The target is a HEAT repeat domain-containing protein from Planococcaceae.

Target sequence: MDGQQLFFTTLRDWTPQDEATVLKMDYEARARVAKTIACAGLLIDLSLDQHTIVRESVAQNKNTPMRTLRRLAEEDLSSSVKQAAQRTLSSLI

Starting minibinder sequence: SVPLSNVELDKLEMIKNFLGRVASWGSKSLRAGTDPKEVLAEVRKHVNELIAVLKGVIASYERRAQ

Predicted starting complex, target first:
């Protein structure tokens, strides 16, 4: 994980420019960032990513909004994303 | 009437969250002395992006509700 990715994993005061920067990263970097962040709007955006690994990383993150986790568990096309979301929901309910 | 889908609802929540961040950034930037023209230009750019997302939500709903 490079320094830019490490920066976002600890960032608390997100700007719109920080969110845009993450969205322009390659899919592996977006997935790594999605696992740890607490920015709700960015997590929702990443939950709609084309790449299964990105959506799965969102599904593993306890900071992901509850409605988004439920949507991933119930409606995502990938069984691995659905299972990850269900596991996360079970840990929070 | 036809309800909004969960994807459509999530996009509305994302719009709300991102707009709040744009507003907070804009207020902080003005207090820090950033030129108001520059702040408003950046805010306008972000708001235009959110309008595009909202148009997508409306189009999605209209297709489903026909």
């Amino acid at each position: 994980m490079d320094g830019q990715q490490l920066f976002f994993t600890t960032l608390r005061d997100w700007t719109p420019q920080d969110e845009a920067t993450v969205l322009k990263m390659d899919y592996e970097a977006r997935a790594r960032v999605a696992k740890t962040i607490a920015c709700a709007g960015l997590l929702i955006d990443l939950s709609l990513d084309q790449h299964t690994i990105v959506r799965e990383s969102v599904a593993q993150n306890k900071n992901t909004p509850m409605r988004t986790l439920r949507r991933l568990a119930e409606e995502d096309l990938s069984s691995s994303v659905k299972q990850a979301a269900q596991r996360t929901l079970s840990s929070l309910i | 009437s036809v309800p909004l889908s969960n994807v459509e609802l999530d996009k509305l929540e994302m719009i709300k969250n991102f707009l709040g961040r744009v507003a907070s950034w804009g207020s902080k930037s003005l207090r820090a002395g950033t030129d108001p023209k520059e702040v408003l230009a950046e805010v306008r750019k972000h708001v235009n992006e959110l309008i595009a997302v909202l148009k997508g939500v409306i189009a999605s709903y209209e297709r489903r509700a026909q």

All structures and outcomes here are computed predictions, not experimental measurements.

## Variant 1

Q: What does V7E/N17S, in the binder's first helix, do to the starting design?

A: It is strongly disfavored by the calculation. Originally, Val7 rests against the target's Leu48 and Arg71, and Asn17 against its Gly41. The variant cannot be placed reliably, and neither change can be singled out.

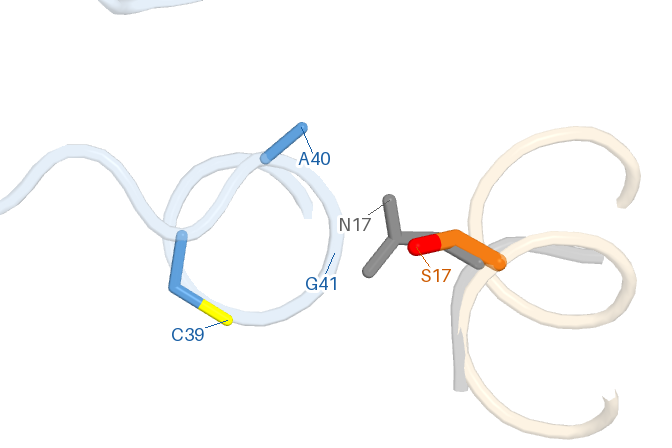
N17S laid onto the earlier pose, with the old side chain gray, the new one orange, and target Cys39, Ala40 and Gly41 blue. The close-ups each come from a single predicted structure, whose polar contacts are dashed; only those that persist from model to model count as bonds in the text.

## Variant 2

Q: How does N17H fare alone?

A: It comes out ahead in the prediction and is carried forward. Histidine keeps the contact with target Gly41 and adds Ala40, so its ring may cover these small residues better.

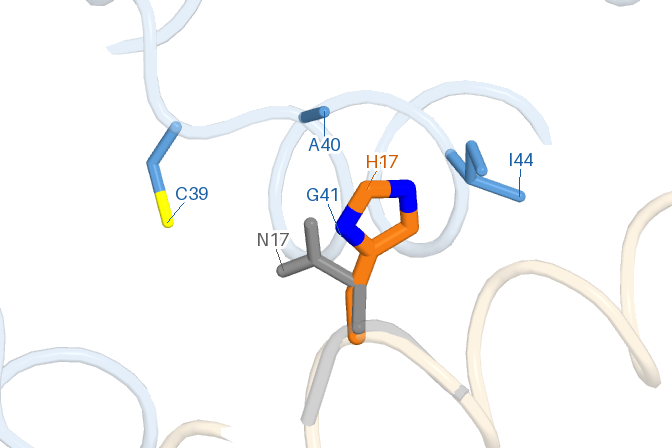
N17H beside target Cys39, Ala40, Gly41 and Ile44.

## Variant 3

Q: What about E13R/E42H, one change in each helix?

A: Predicted affinity decreases sharply, and no dependable pose emerges. In the best design so far, Glu13 touches target Ile44 and forms a salt bridge with target Arg67, while Glu42 hydrogen-bonds to target Gln17. Charge repulsion at Arg67 or loss of that bond could contribute.

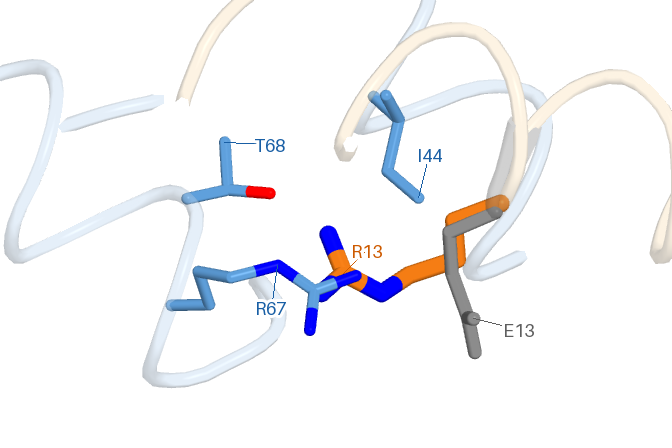
E13R laid onto the earlier pose, near target Ile44, Arg67 and Thr68.

## Variant 4

Q: Does H17Q/E42Y help or hurt?

A: It is expected to hurt greatly. It replaces both the ring lying on target Ala40 and Gly41 and the carboxylate bonded to target Gln17. The pose is too uncertain to show what the replacements do.

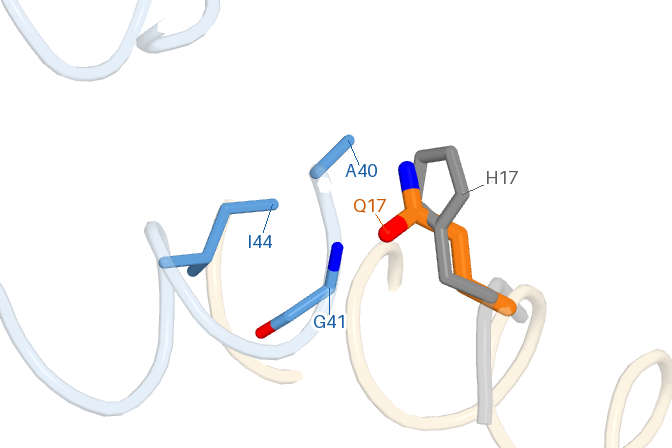
H17Q laid onto the earlier pose, near target Ala40, Gly41 and Ile44.

## Variant 5

Q: And H17N/E42K, at the same positions?

A: This comes out far behind in the prediction. The restored asparagine only grazes target Gly41 and Ile44, and Lys42 hardly reaches target Gln17. Asparagine already trailed histidine, and the missing hydrogen bond probably adds to the cost.

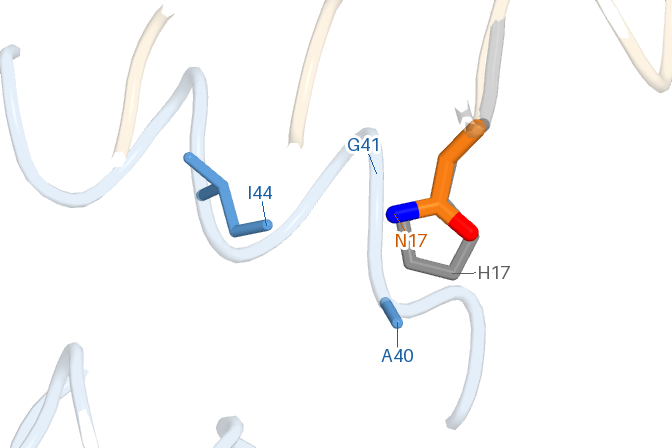
H17N beside target Ala40, Gly41 and Ile44.

## Variant 6

Q: What follows from V7Q/H17M?

A: Predicted affinity decreases. Methionine still covers target Ala40 and Gly41, while Gln7 keeps target Leu48 but loses Arg71. A compact, nonpolar valine may fit there better, though methionine could share the blame.

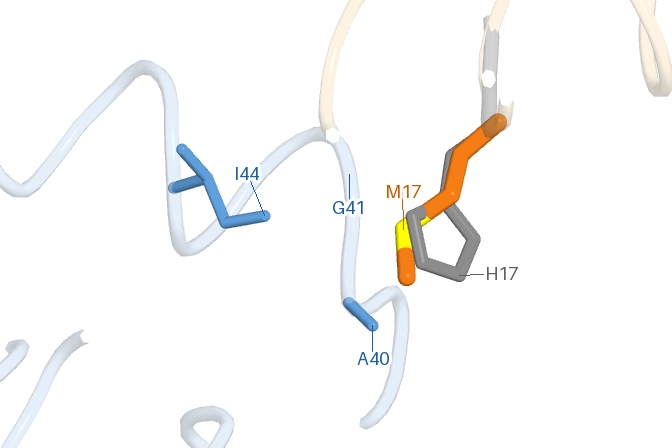
H17M beside target Ala40, Gly41 and Ile44.

## Variant 7

Q: How does V7F/E13D compare with the best design so far?

A: The calculation strongly disfavors it. The bulky Phe7 meets target Leu48 but not Arg71. The binder's shorter Asp13 retains the salt bridge to target Arg67 but no longer reaches Ile44. Either loss of packing could matter.

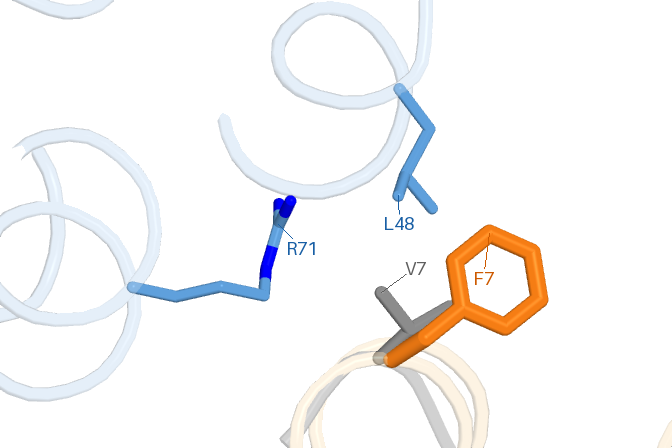
V7F beside target Leu48 and Arg71.

## Variant 8

Q: What happens with T34K/H46F, in the loop and second helix?

A: Predicted affinity increases, and both changes are kept. Neither loop residue holds a lasting contact with the target. Where His46 touched target Pro16, Phe46 also reaches Gln17, making its nonpolar ring the likelier cause, although the two changes are not separated.

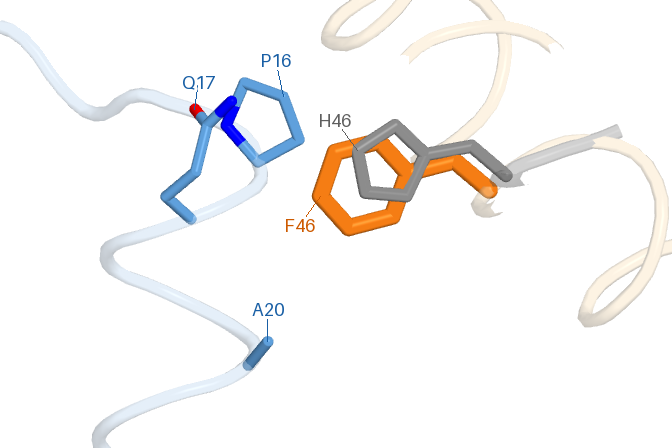
H46F beside target Pro16, Gln17 and Ala20.

## Variant 9

Q: What is the effect of K28G/F46A?

A: It is expected to hurt considerably. Gly28 gives up lysine's salt bridge to target Asp13, and Ala46 keeps target Pro16 but loses Gln17. The binder also shifts, rearranging contacts along its first helix, so the cost may be spread widely.

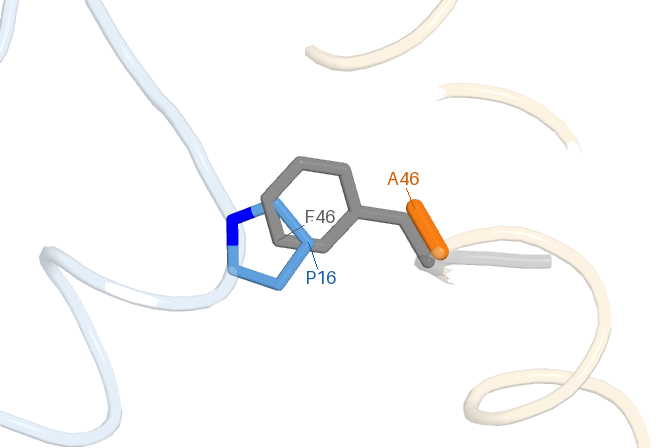
F46A near target Pro16, with the old binder laid onto the new pose.

## Variant 10

Q: How does W25S, late in the first helix, fare?

A: Predicted affinity decreases steeply. Trp25 spans target Thr15, Pro16 and Gln17, whereas serine only brushes the first two. A small polar side chain seems a poor partner for this patch around proline's nonpolar ring.

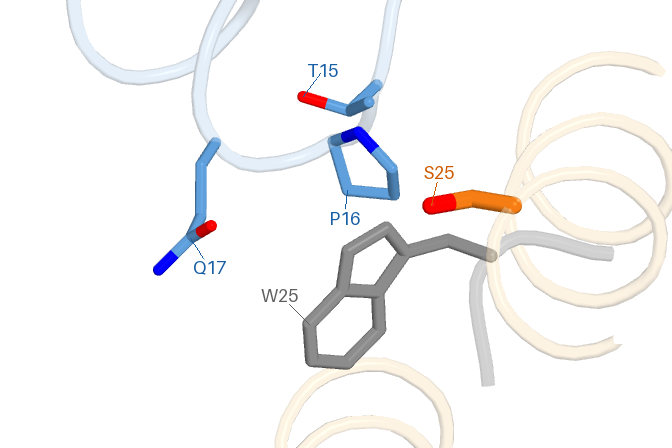
W25S beside target Thr15, Pro16 and Gln17.

## Variant 11

Q: What about H17Y/W25N?

A: It falls far behind in the prediction. Tyr17 keeps histidine's contacts and adds target Ile44, but Asn25 leaves tryptophan's patch and merely skims target Asp13. Binder Arg21 also loses target Thr15 and Pro16. A polar residue at position 25 is again a plausible cause.

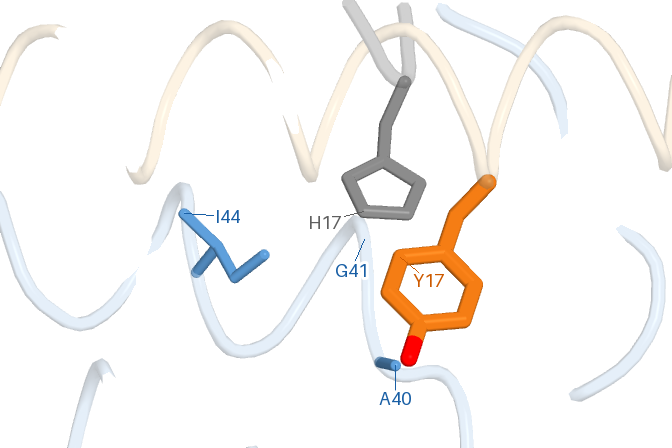
H17Y beside target Ala40, Gly41 and Ile44.

## Variant 12

Q: What does N6Q do, early in the first helix?

A: It is heavily disfavored by the calculation. Glutamine still lies against target Arg71 and Glu75, but asparagine's hydrogen bond to Glu75 disappears. The extra methylene probably moves the amide out of position.

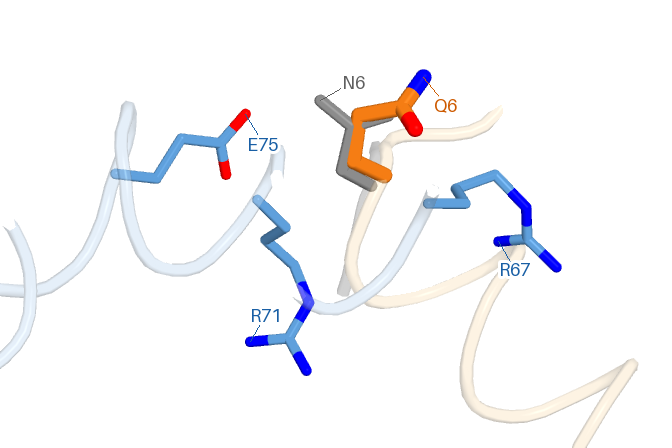
N6Q beside target Arg67, Arg71 and Glu75.

## Variant 13

Q: Where does K11Q/F18W land?

A: It comes out behind in the prediction. Gln11, like lysine, touches target Leu48. Trp18 retains phenylalanine's contacts with target Pro16 and Glu19 and adds Ala20, Gly41 and Leu42. However, binder Arg21 loses its packing on target Trp14, Thr15 and Pro16 while gaining a backbone hydrogen bond, suggesting that the larger ring displaces it.

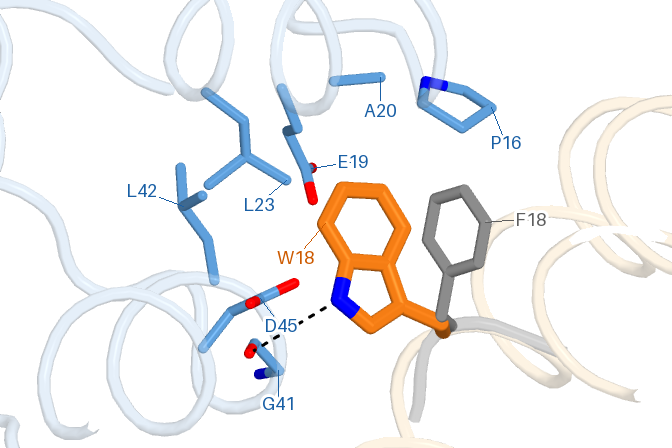
F18W among target residues including Pro16, Glu19, Ala20, Gly41 and Leu42.

## Variant 14

Q: What results from D10G/R21D?

A: Predicted affinity decreases greatly, leaving no trustworthy pose. Glycine removes Asp10's hydrogen bond to target Thr68 and salt bridge to Arg71. Aspartate reverses the charge of Arg21, which paired with target Glu19. Either could explain the drop.

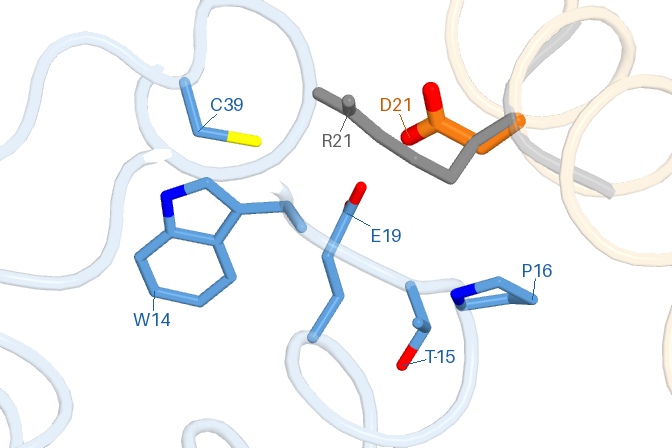
R21D laid onto the earlier pose, near target Trp14, Thr15, Pro16 and Glu19.

## Variant 15

Q: How does F18K/N48D fare?

A: It is favored by the calculation, and both changes are carried forward. Phe18 lay against target Pro16 and Glu19; Lys18 instead touches target Gly41 and forms salt bridges with Glu19 and Asp45. Binder position 48 has no stable target contact before or after, so a positive charge between the acids is the likelier explanation.

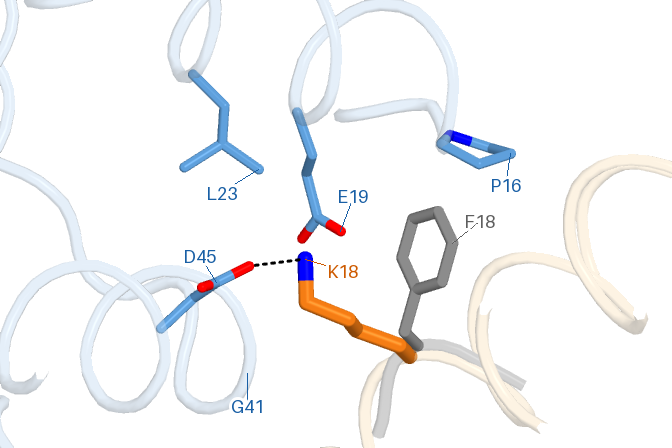
F18K beside target Pro16, Glu19, Gly41 and Asp45.

## Variant 16

Q: Does S1M/E42Y help or hurt?

A: It is expected to hurt. The binder's first residue makes no steady contact either way. Tyr42 trades glutamate's hydrogen bond for packing on target Pro16 and Gln17, and binder Phe46 loses Gln17. The two rings may compete for space.

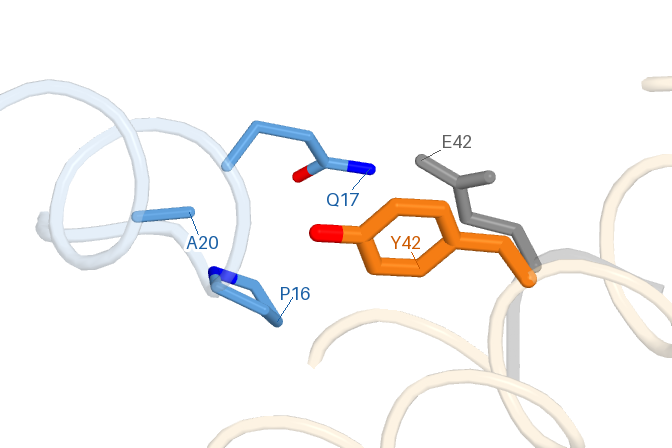
E42Y beside target Pro16, Gln17 and Ala20.

## Variant 17

Q: What about V7P/V22L, both in the first helix?

A: The calculation disfavors it by a wide margin. Leu22 touches target Pro16 as valine did, but Pro7 loses target Leu48, keeping only Arg71. Binder Asp10 also loses its bond to target Thr68, perhaps because proline disturbs the helix.

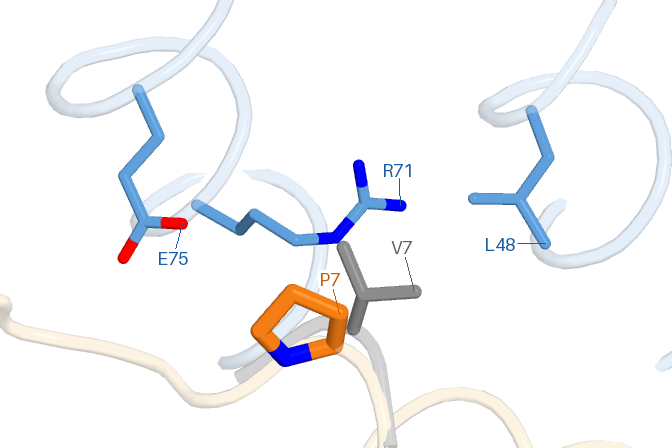
V7P beside target Leu48, Arg71 and Glu75.

## Variant 18

Q: How does R21L/W25A compare?

A: Predicted affinity is about unchanged, and the best design so far stays. Leu21 preserves arginine's packing on target Trp14, Thr15, Pro16 and Glu19 without its salt bridge or hydrogen bond. Ala25 keeps target Thr15 and Pro16 but loses Gln17. Nonpolar packing may suffice here, though the contacts do not fully explain why this pair is tolerated when W25S is not.

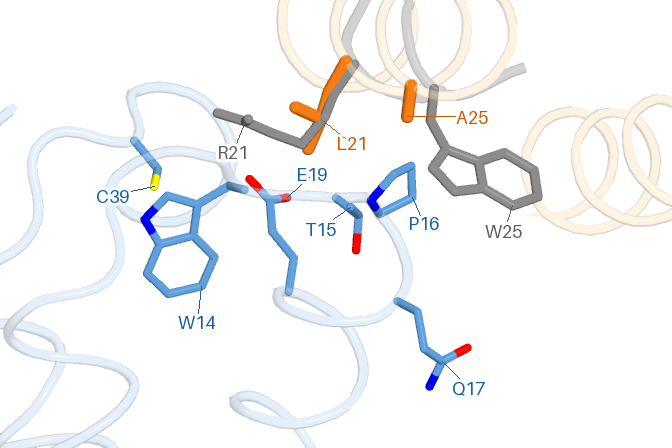
R21L/W25A beside target Trp14, Thr15, Pro16, Gln17 and Glu19.

## The resulting design

The overall best carries N17H/F18K/T34K/H46F/N48D and comes out far ahead of the start in the prediction, with a confidently modelled interface.

Final sequence: SVPLSNVELDKLEMIKHKLGRVASWGSKSLRAGKDPKEVLAEVRKFVDELIAVLKGVIASYERRAQ

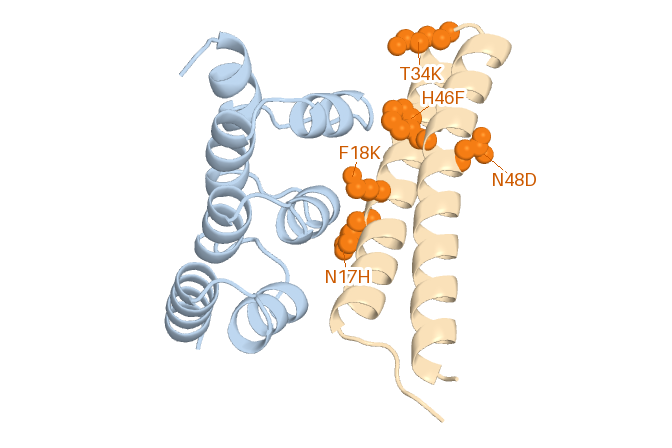
The final complex, with the target pale blue, the binder pale orange and side chains that differ from the start as orange spheres.

## What the target wants

Early in the binder's first helix, the predictions favor short side chains: Asn6 bonding to target Glu75, Val7 against target Leu48 and Arg71, and Asp10 engaging target Thr68 and Arg71. Of these, only position 6 is tested alone. Midway along, they favor His17 over target Ala40 and Gly41, and apparently a positive Lys18 between target Glu19 and Asp45.

Around target Pro16, they favor packing from binder Arg21, Val22, Trp25 and Phe46, with Glu42 hydrogen-bonding to target Gln17. Leucine and alanine together are tolerated at binder positions 21 and 25.

The predictions argue against lengthening Asn6 to glutamine or putting a small polar residue at position 25. With less certainty, because the changes come in pairs, they also disfavor replacing binder Val7, Glu13 or Glu42, enlarging position 18, or making position 21 acidic.